# A nanobody at the end of a helix in an AraC-family regulator

Our site centers on a valine at the end of a helix, with charged residues on one side and a short loop on the other. It belongs to an AraC-family transcriptional regulator from Actinomycetes, and our binder is a nanobody. However plausible they look, the structures and binding effects here are all predictions, with nothing measured.

Here is the target: MWRQETGITPHQWLLTARINHARELLEVTDLGIEQIAAQSGLGTSTNLRARFRDTLGTTPSAYRRTFQETTMAGPQTRQK

Here is the starting nanobody: QVQLVESGGGLVQPGGSLRLSCAASGSTFGISAMGWYRQAPGEQRESVASMFSSGYTYYADSVKGRFTISRDNAKNTVALQMNSLKPEDTAVYYCHALQKLGSIRTKYWGQGTQVTVSS

This is the structural model for those sequences.
């Protein structure tokens, strides 16, 4: 069912879900990169970085900075 | 466009409690997370608690066991119950929301509500 109908294997679907969870944690928490890798099911910061590079073309830290700078109306956000 | 309106801040003594509320209005489709940041004078803004549409919750270590976040999805409202307040919790508390519309991800902020914990 999965591969024939969608072109996505069950493994690819799970990986996509884990990456999406990691993105949310980067966007709305101050959790460290190692904690995010563990909590999203990607294991290590090394693997998280590899997945972000392969899927999004960026690093987790650079990705997070983007959301620190894209706030709509509100208090100033300081960058690290 | 999403607007966030906070309420419930104020002055309390150490050990006291406050309940913050935040309501989202406007084009609220696609809101996938709501929660709270805080910023004390001269400090960096820090994440306090967030609730995701999946039901996953996040708490900063400094507030675990004392603060509880809850959400009413029908109203797009998030609340933060703050118990056992300490002077260190003194800050402006900002509601935030993450909206996902296709590939576009936008983070919104409220105007903030002051919480002061002092004897």
């Amino acid at each position: 069912m999965w591969r024939q109908e969608t072109g996505i294997t069950p493994h690819q679907w799970l990986l996509t879900a884990r990456i999406n969870h990691a993105r949310e944690l980067l966007e709305v928490t101050d959790l460290g990169i190692e904690q995010i890798a563990a909590q999203s099911g990607l294991g290590t910061s090394t693997n998280l970085r590899a997945r972000f590079r392969d899927t999004l073309g960026t690093t987790p830290s650079a990705y997070r900075r983007t959301f620190q700078e894209t706030t709509m109306a509100g208090p100033q956000t300081r960058q690290k | 466009q999403v607007q966030l309106v906070e309420s419930g801040g104020g002055l309390v003594q150490p050990g006291g409690s406050l309940r913050l509320s935040c309501a989202a209005s406007g084009s609220t489709f696609g809101i996938s997370a709501m929660g709270w940041y805080r910023q004390a004078p001269g400090e960096q803004r820090e994440s306090v608690a967030s609730m995701f549409s999946s039901g996953y919750t996040y708490y900063a270590d400094s507030v675990k066991g004392r603060f509880t976040i809850s959400r009413d999805n029908a109203k797009n409202t998030v609340a933060l119950q703050m118990n056992s307040l300490k002077p260190e919790d003194t800050a402006v508390y900002y509601c935030h929301a993450l909206q996902k519309l296709g590939s576009i991800r936008t983070k919104y902020w409220g105007q903030g509500t002051q919480v002061t914990v002092s004897s």

We number sequentially along each chain, without an antibody numbering scheme. The valine is the target's Val28, and each step makes swaps in the best binder design so far.

## The binder's grip around Val28

With Tyr58 to Phe, Leu98 to Met and Lys107 to Arg in place, the target is predicted to be engaged worse than by the starting design. Originally, Tyr58 in CDR2 rests on the target's Thr29 and Leu31. In CDR3, Leu98 lies against target Glu27 and Val28, and Lys107 hydrogen-bonds to the Glu27 backbone. The variant has no reliable pose, so we cannot say which contact suffers.

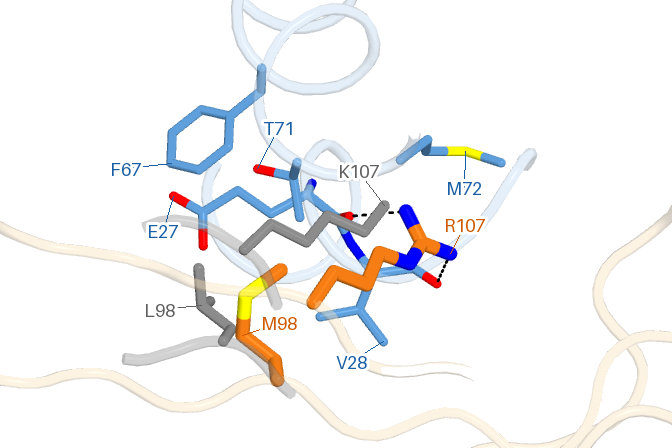
Lys107 to Arg and Leu98 to Met near target Glu27 and Val28, with old side chains gray, new ones orange and target residues blue. Each close-up shows one of several predicted models, with close polar atoms joined by dashes; the discussion ignores those that don't recur across predictions.

Next come Phe52 to Asp, Tyr56 to Val and Arg105 to Ala, and the prediction flags a large possible affinity loss. Phe52 in CDR2 covers the target's Glu24 and Val28, while Tyr56 lies on His21 and Leu25 and hydrogen-bonds to Gln39. Arg105 in CDR3 forms a salt bridge with target Glu27. The new pose is uncertain, but shrinking all three plausibly strips away too much contact.

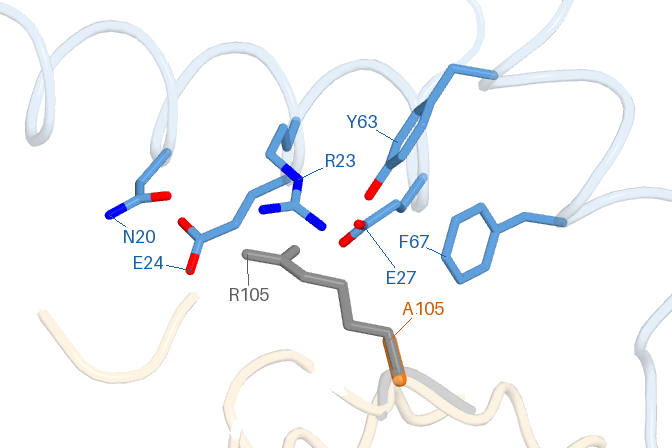
Arg105 to Ala, laid onto the earlier pose, near target Arg23, Glu27 and Phe67.

For Ser50 to Leu, Phe52 to Leu and Tyr58 to Arg, predicted affinity seems far lower. CDR2 gives up two aromatic rings and the Ser50 hydroxyl, which bonds to the target's Val28 backbone. No dependable pose shows how the replacements sit.

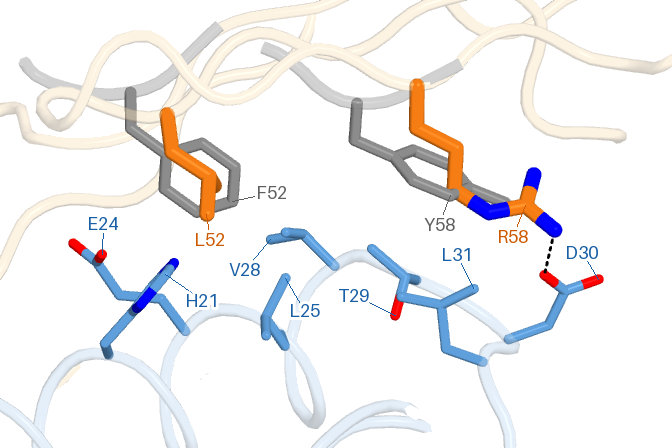
Phe52 to Leu and Tyr58 to Arg near target Glu24, Val28, Thr29 and Leu31.

Let's talk about Ser50 to Ile alone. It is predicted to hurt binding. The pose is again unclear, but isoleucine cannot make serine's side-chain hydrogen bond and may crowd Val28. We still hold the starting design.

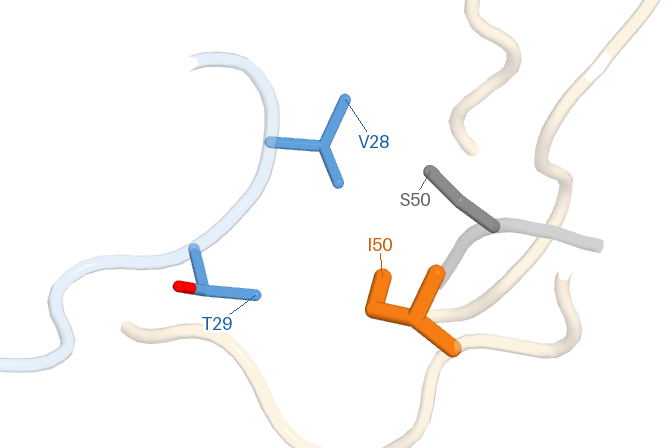
Ser50 to Ile beside target Val28 and Thr29.

## CDR3 and the surface from Arg23 to Met72

When Lys107 to Tyr is modelled, the complex is stabilized. The lysine's bond to the target's Glu27 backbone gives way to a ring nestled against Val28, Phe67, Thr71 and Met72. This largely nonpolar patch probably suits a broad ring better than a flexible, charged chain. The binder's framework residues Tyr37 and Arg45 also reach Met72. We carry Tyr107 forward.

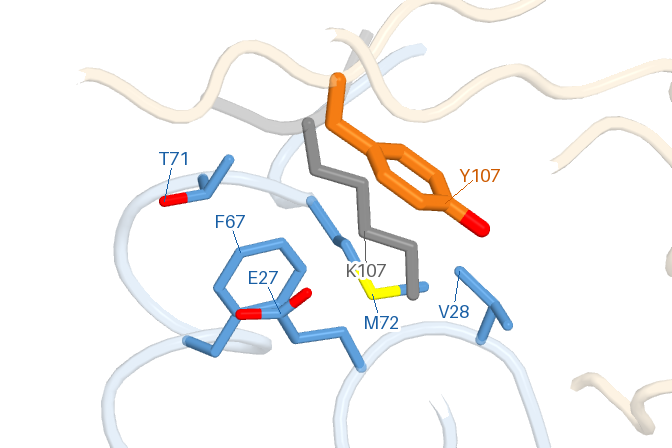
Lys107 to Tyr among target Val28, Phe67, Thr71 and Met72.

Binding-wise, the Arg105 to Tyr variant is predicted to be impaired. Arginine sits near the like charge of the target's Arg23, but pairs with Glu27. Tyrosine hydrogen-bonds to Arg23 and leans on Glu27 without a salt bridge, and binder Arg45 loses its bond to Met72. In this setting the trade apparently does not pay, and we keep arginine.

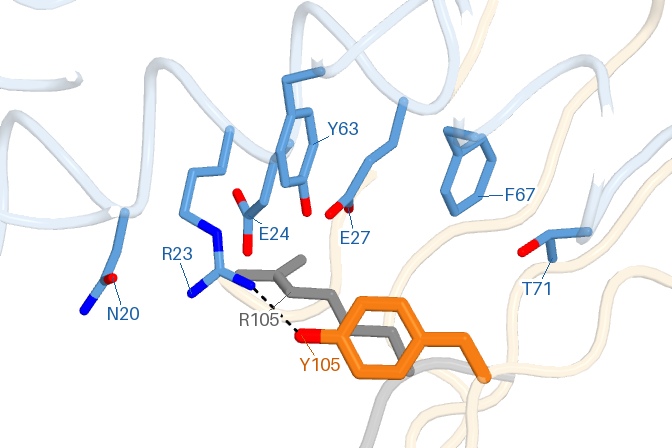
Arg105 to Tyr near target Arg23 and Glu27.

With Phe52 to Lys, Tyr56 to Leu and Tyr107 to Lys, modelled engagement is far worse than for the best design so far. These swaps remove the rings covering the target's Leu25, Val28 and Phe67. Lysines are probably poor partners for such surfaces, though the pose is too uncertain to show it.

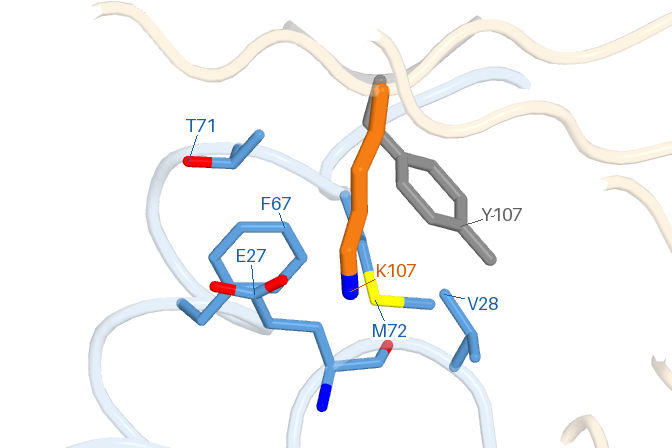
Tyr107 to Lys, laid onto the earlier pose, near target Val28, Phe67 and Met72.

Ser50 to Gln, Phe52 to Ser and Arg105 to Thr raise a flag for a large predicted affinity loss. The binder shifts, and Gln50 presses on the target's Val28, which Ser50 now only grazes. Ser52 retains Glu24 but loses the ring's reach over Leu25, Val28 and Thr29. Thr105 bonds to target Arg23, but the salt bridge is gone. Lost nonpolar cover is one likely cost.

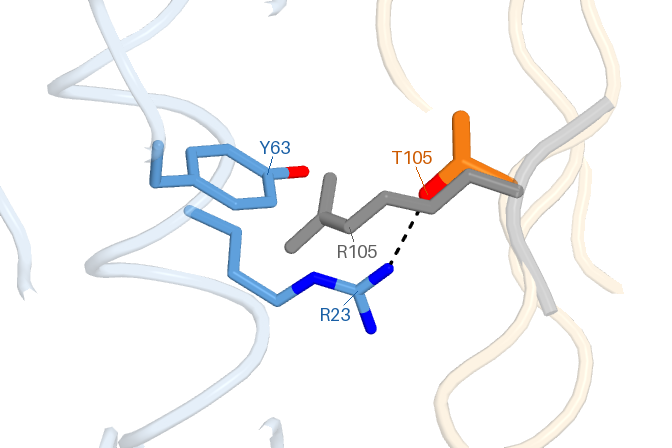
Arg105 to Thr near target Arg23 and Tyr63, with the old binder laid onto the new pose.

## The helix face and the Thr29 to Leu31 loop

For Ser54 to Trp, Arg105 to Tyr and Thr106 to Ser, predicted affinity appears higher than for the best design so far. Ser54 in CDR2 hardly reaches the target's His21, whereas tryptophan spreads over His21 and Leu25 and hydrogen-bonds to Glu24. The pose shifts, bringing binder Tyr56 onto Leu31. Tyr105 rests on and bonds to target Arg23, and position 106 makes no lasting contact either way.

Because Tyr105 alone fared worse, Trp54 is a tempting explanation, but no variant isolates it. We carry all three forward.

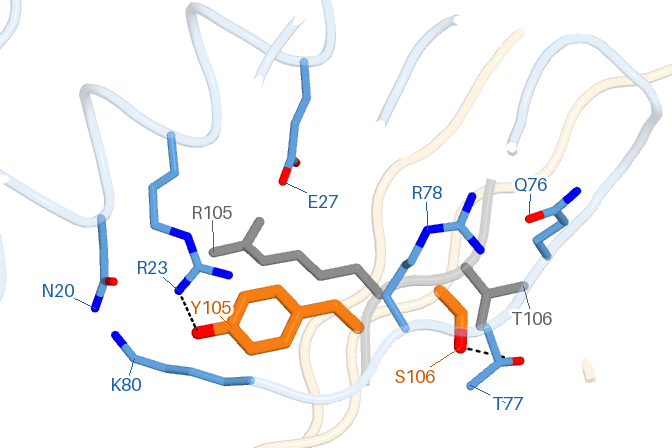
Arg105 to Tyr and Thr106 to Ser, with target Asn20, Arg23 and Glu27.

Now consider Tyr56 to Lys, Leu98 to Val and Ser106 to Arg. They are expected to hurt binding badly. Tyr56 covers the target's Leu25, Leu31 and Gln39, Leu98 touches Glu24, and Ser106 has no steady partner. A charge beside those leucines may be costly, but we have no trustworthy pose to check.

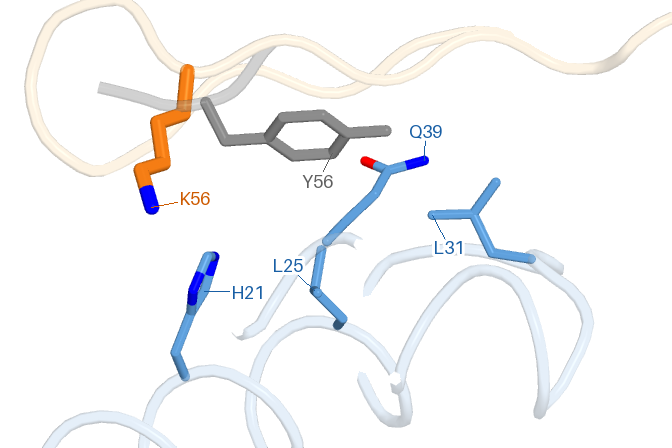
Tyr56 to Lys near target Leu25, Leu31 and Gln39.

When Tyr58 to Val, Tyr105 to Met and Tyr108 to Trp are modelled, the complex is destabilized, and the binder shifts. Val58 still touches the target's Thr29 and Leu31, but loses tyrosine's hydrogen bond to the Asp30 backbone. Met105 leaves Arg23 for Phe67, and Trp108, at a previously idle CDR3 position, only brushes Gln76. The lost hydrogen bonds may outweigh the new contacts.

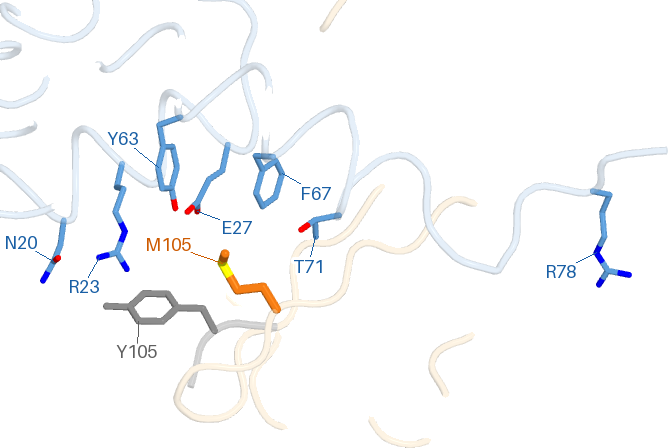
Tyr105 to Met near target Arg23 and Phe67.

In binding terms, Tyr56 to Ser is predicted to be severely impaired. The ring's contacts with target Leu25, Leu31 and Gln39 vanish, and serine makes no stable replacement. A hydroxyl without the ring seems to offer this patch little.

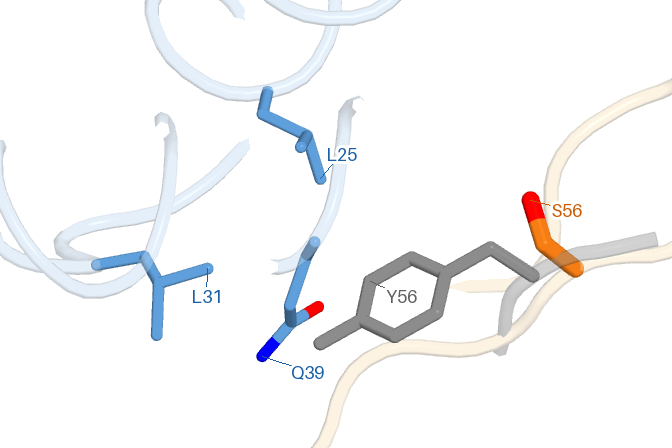
Tyr56 to Ser near target Leu25, Leu31 and Gln39.

With Tyr56 to Asp in place, the target is also engaged far worse in the model. Aspartate leaves the same patch and just skims target His21. The binder moves, and Trp54 loses Leu25, although binder Lys100 gains a salt bridge to Glu27. A short, charged side chain is probably a poor cover for leucines.

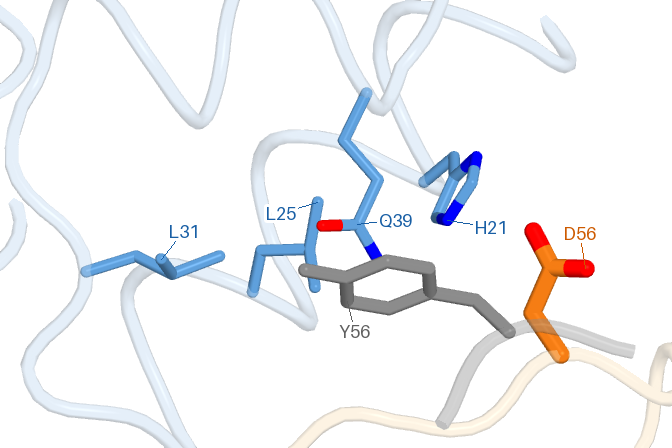
Tyr56 to Asp near target His21, Leu25 and Leu31.

For Phe52 to Tyr, Tyr58 to Asn and Ser106 to Gln, the flag is a large predicted affinity loss. The swaps add a hydroxyl to the ring over the target's Val28, remove the ring on Thr29 and Leu31, and lengthen a side chain with no steady contact. Without a credible pose, we cannot divide the blame.

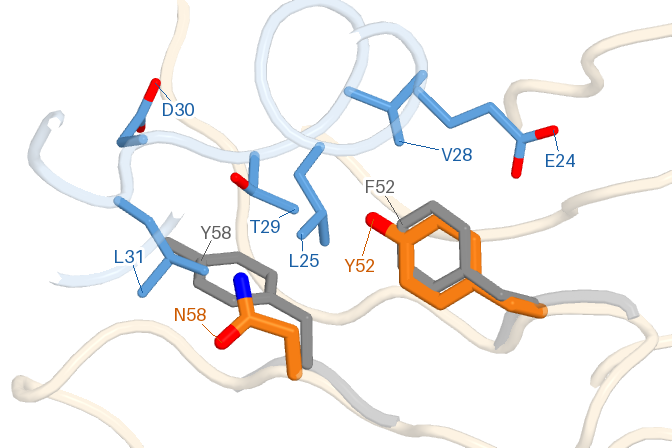
Phe52 to Tyr and Tyr58 to Asn, laid onto the earlier pose, near target Val28, Thr29 and Leu31.

With Tyr58 to Phe alone, computed affinity comes out far lower. The ring still lies on the target's Thr29 and Leu31, but its hydrogen bond to the Asp30 backbone is gone. Framework Ser47 also trades its bond to the Val28 backbone for one to Asp30. Only the hydroxyl has been removed, so it probably helps anchor the binder on this loop. We keep Tyr58.

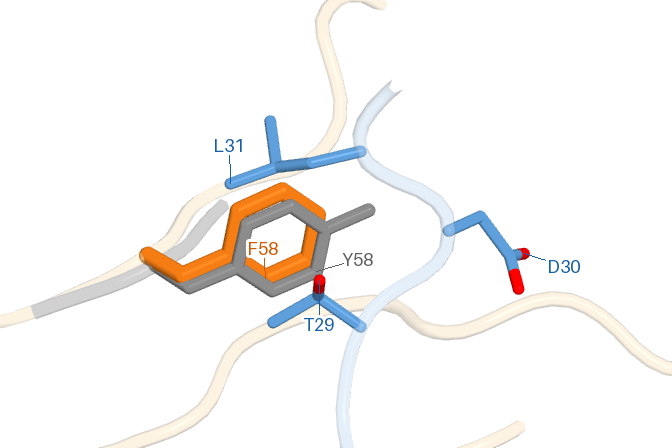
Tyr58 to Phe beside target Thr29, Asp30 and Leu31.

## The Leu25 patch and the tip of CDR3

Let's look at Tyr56 to Phe, Leu101 to Arg and Ser103 to Gln. Together they are predicted to help binding. Phe56 keeps the contacts with target Leu25, Leu31 and Gln39, so this hydroxyl looks dispensable. CDR3 positions 101 and 103 have no steady target contact before or after. The contacts do not explain the gain, and we carry all three swaps forward.

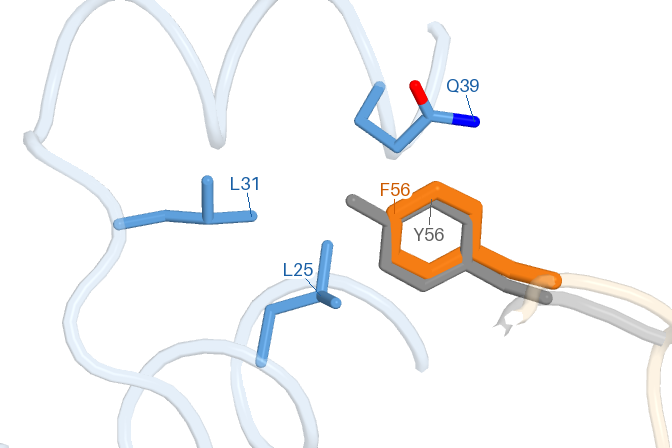
Tyr56 to Phe against target Leu25, Leu31 and Gln39.

When Lys100 to Arg is modelled, the complex is essentially unaffected. This CDR3 lysine only skirts the target's Glu24 and Glu27, and arginine similarly skirts Asn20 and Glu24. Binder Gln103 and Tyr105 gain hydrogen bonds, while Tyr105 loses its bond to Arg23. These changes may roughly cancel, and we keep lysine.

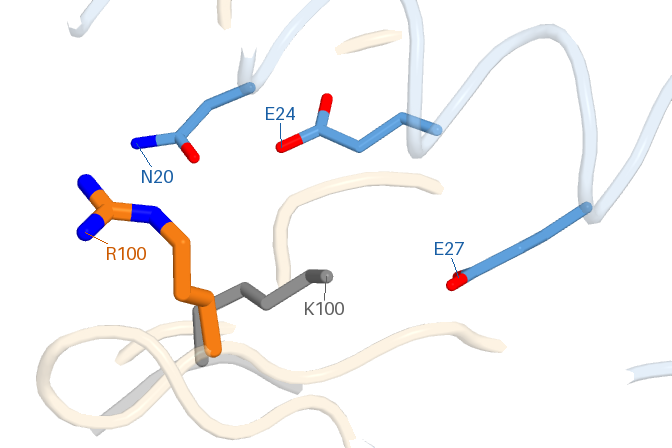
Lys100 to Arg near target Asn20, Glu24 and Glu27.

## What this target wants

The best design overall carries Trp54, Phe56, Arg101, Gln103, Tyr105, Ser106 and Tyr107. It is predicted to bind far better than the starting nanobody, with a confidently modelled interface.

Here is its sequence: QVQLVESGGGLVQPGGSLRLSCAASGSTFGISAMGWYRQAPGEQRESVASMFSWGFTYYADSVKGRFTISRDNAKNTVALQMNSLKPEDTAVYYCHALQKRGQIYSYYWGQGTQVTVSS

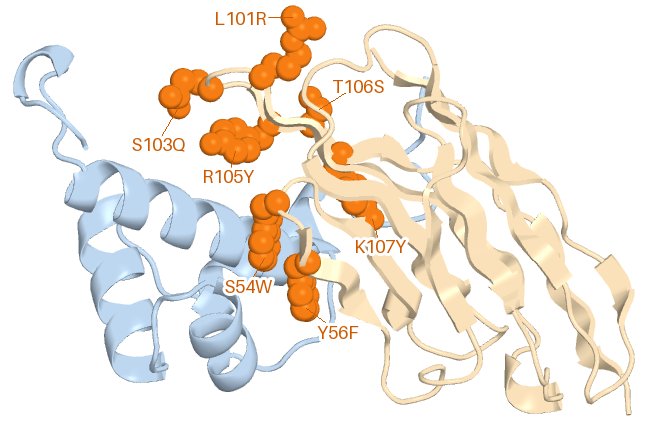
The whole final complex, with the target pale blue, the binder pale orange and side chains that differ from the start as orange spheres.

The predictions favor aromatic cover around the target's Val28. Binder Tyr107, the one gain isolated by a single swap, links that valine to Phe67, Thr71 and Met72. Phe52, His96 and Leu98 also touch it, and Ser47 bonds to its backbone. Position 56 favors a ring over target Leu25 and Leu31, while position 58 favors tyrosine, whose hydroxyl reaches the Asp30 backbone. Trp54 on target His21 and Leu25, and Tyr105 on Arg23, have support only as part of a combination.

The predictions argue against small polar or acidic residues at binder position 56, losing the hydroxyl at 58, and isoleucine in place of Ser50. Every variant replacing Phe52 also fares far worse, though always alongside other swaps. Above all, they favor rings on the nonpolar patches, with hydrogen bonds to the target's backbone kept alongside.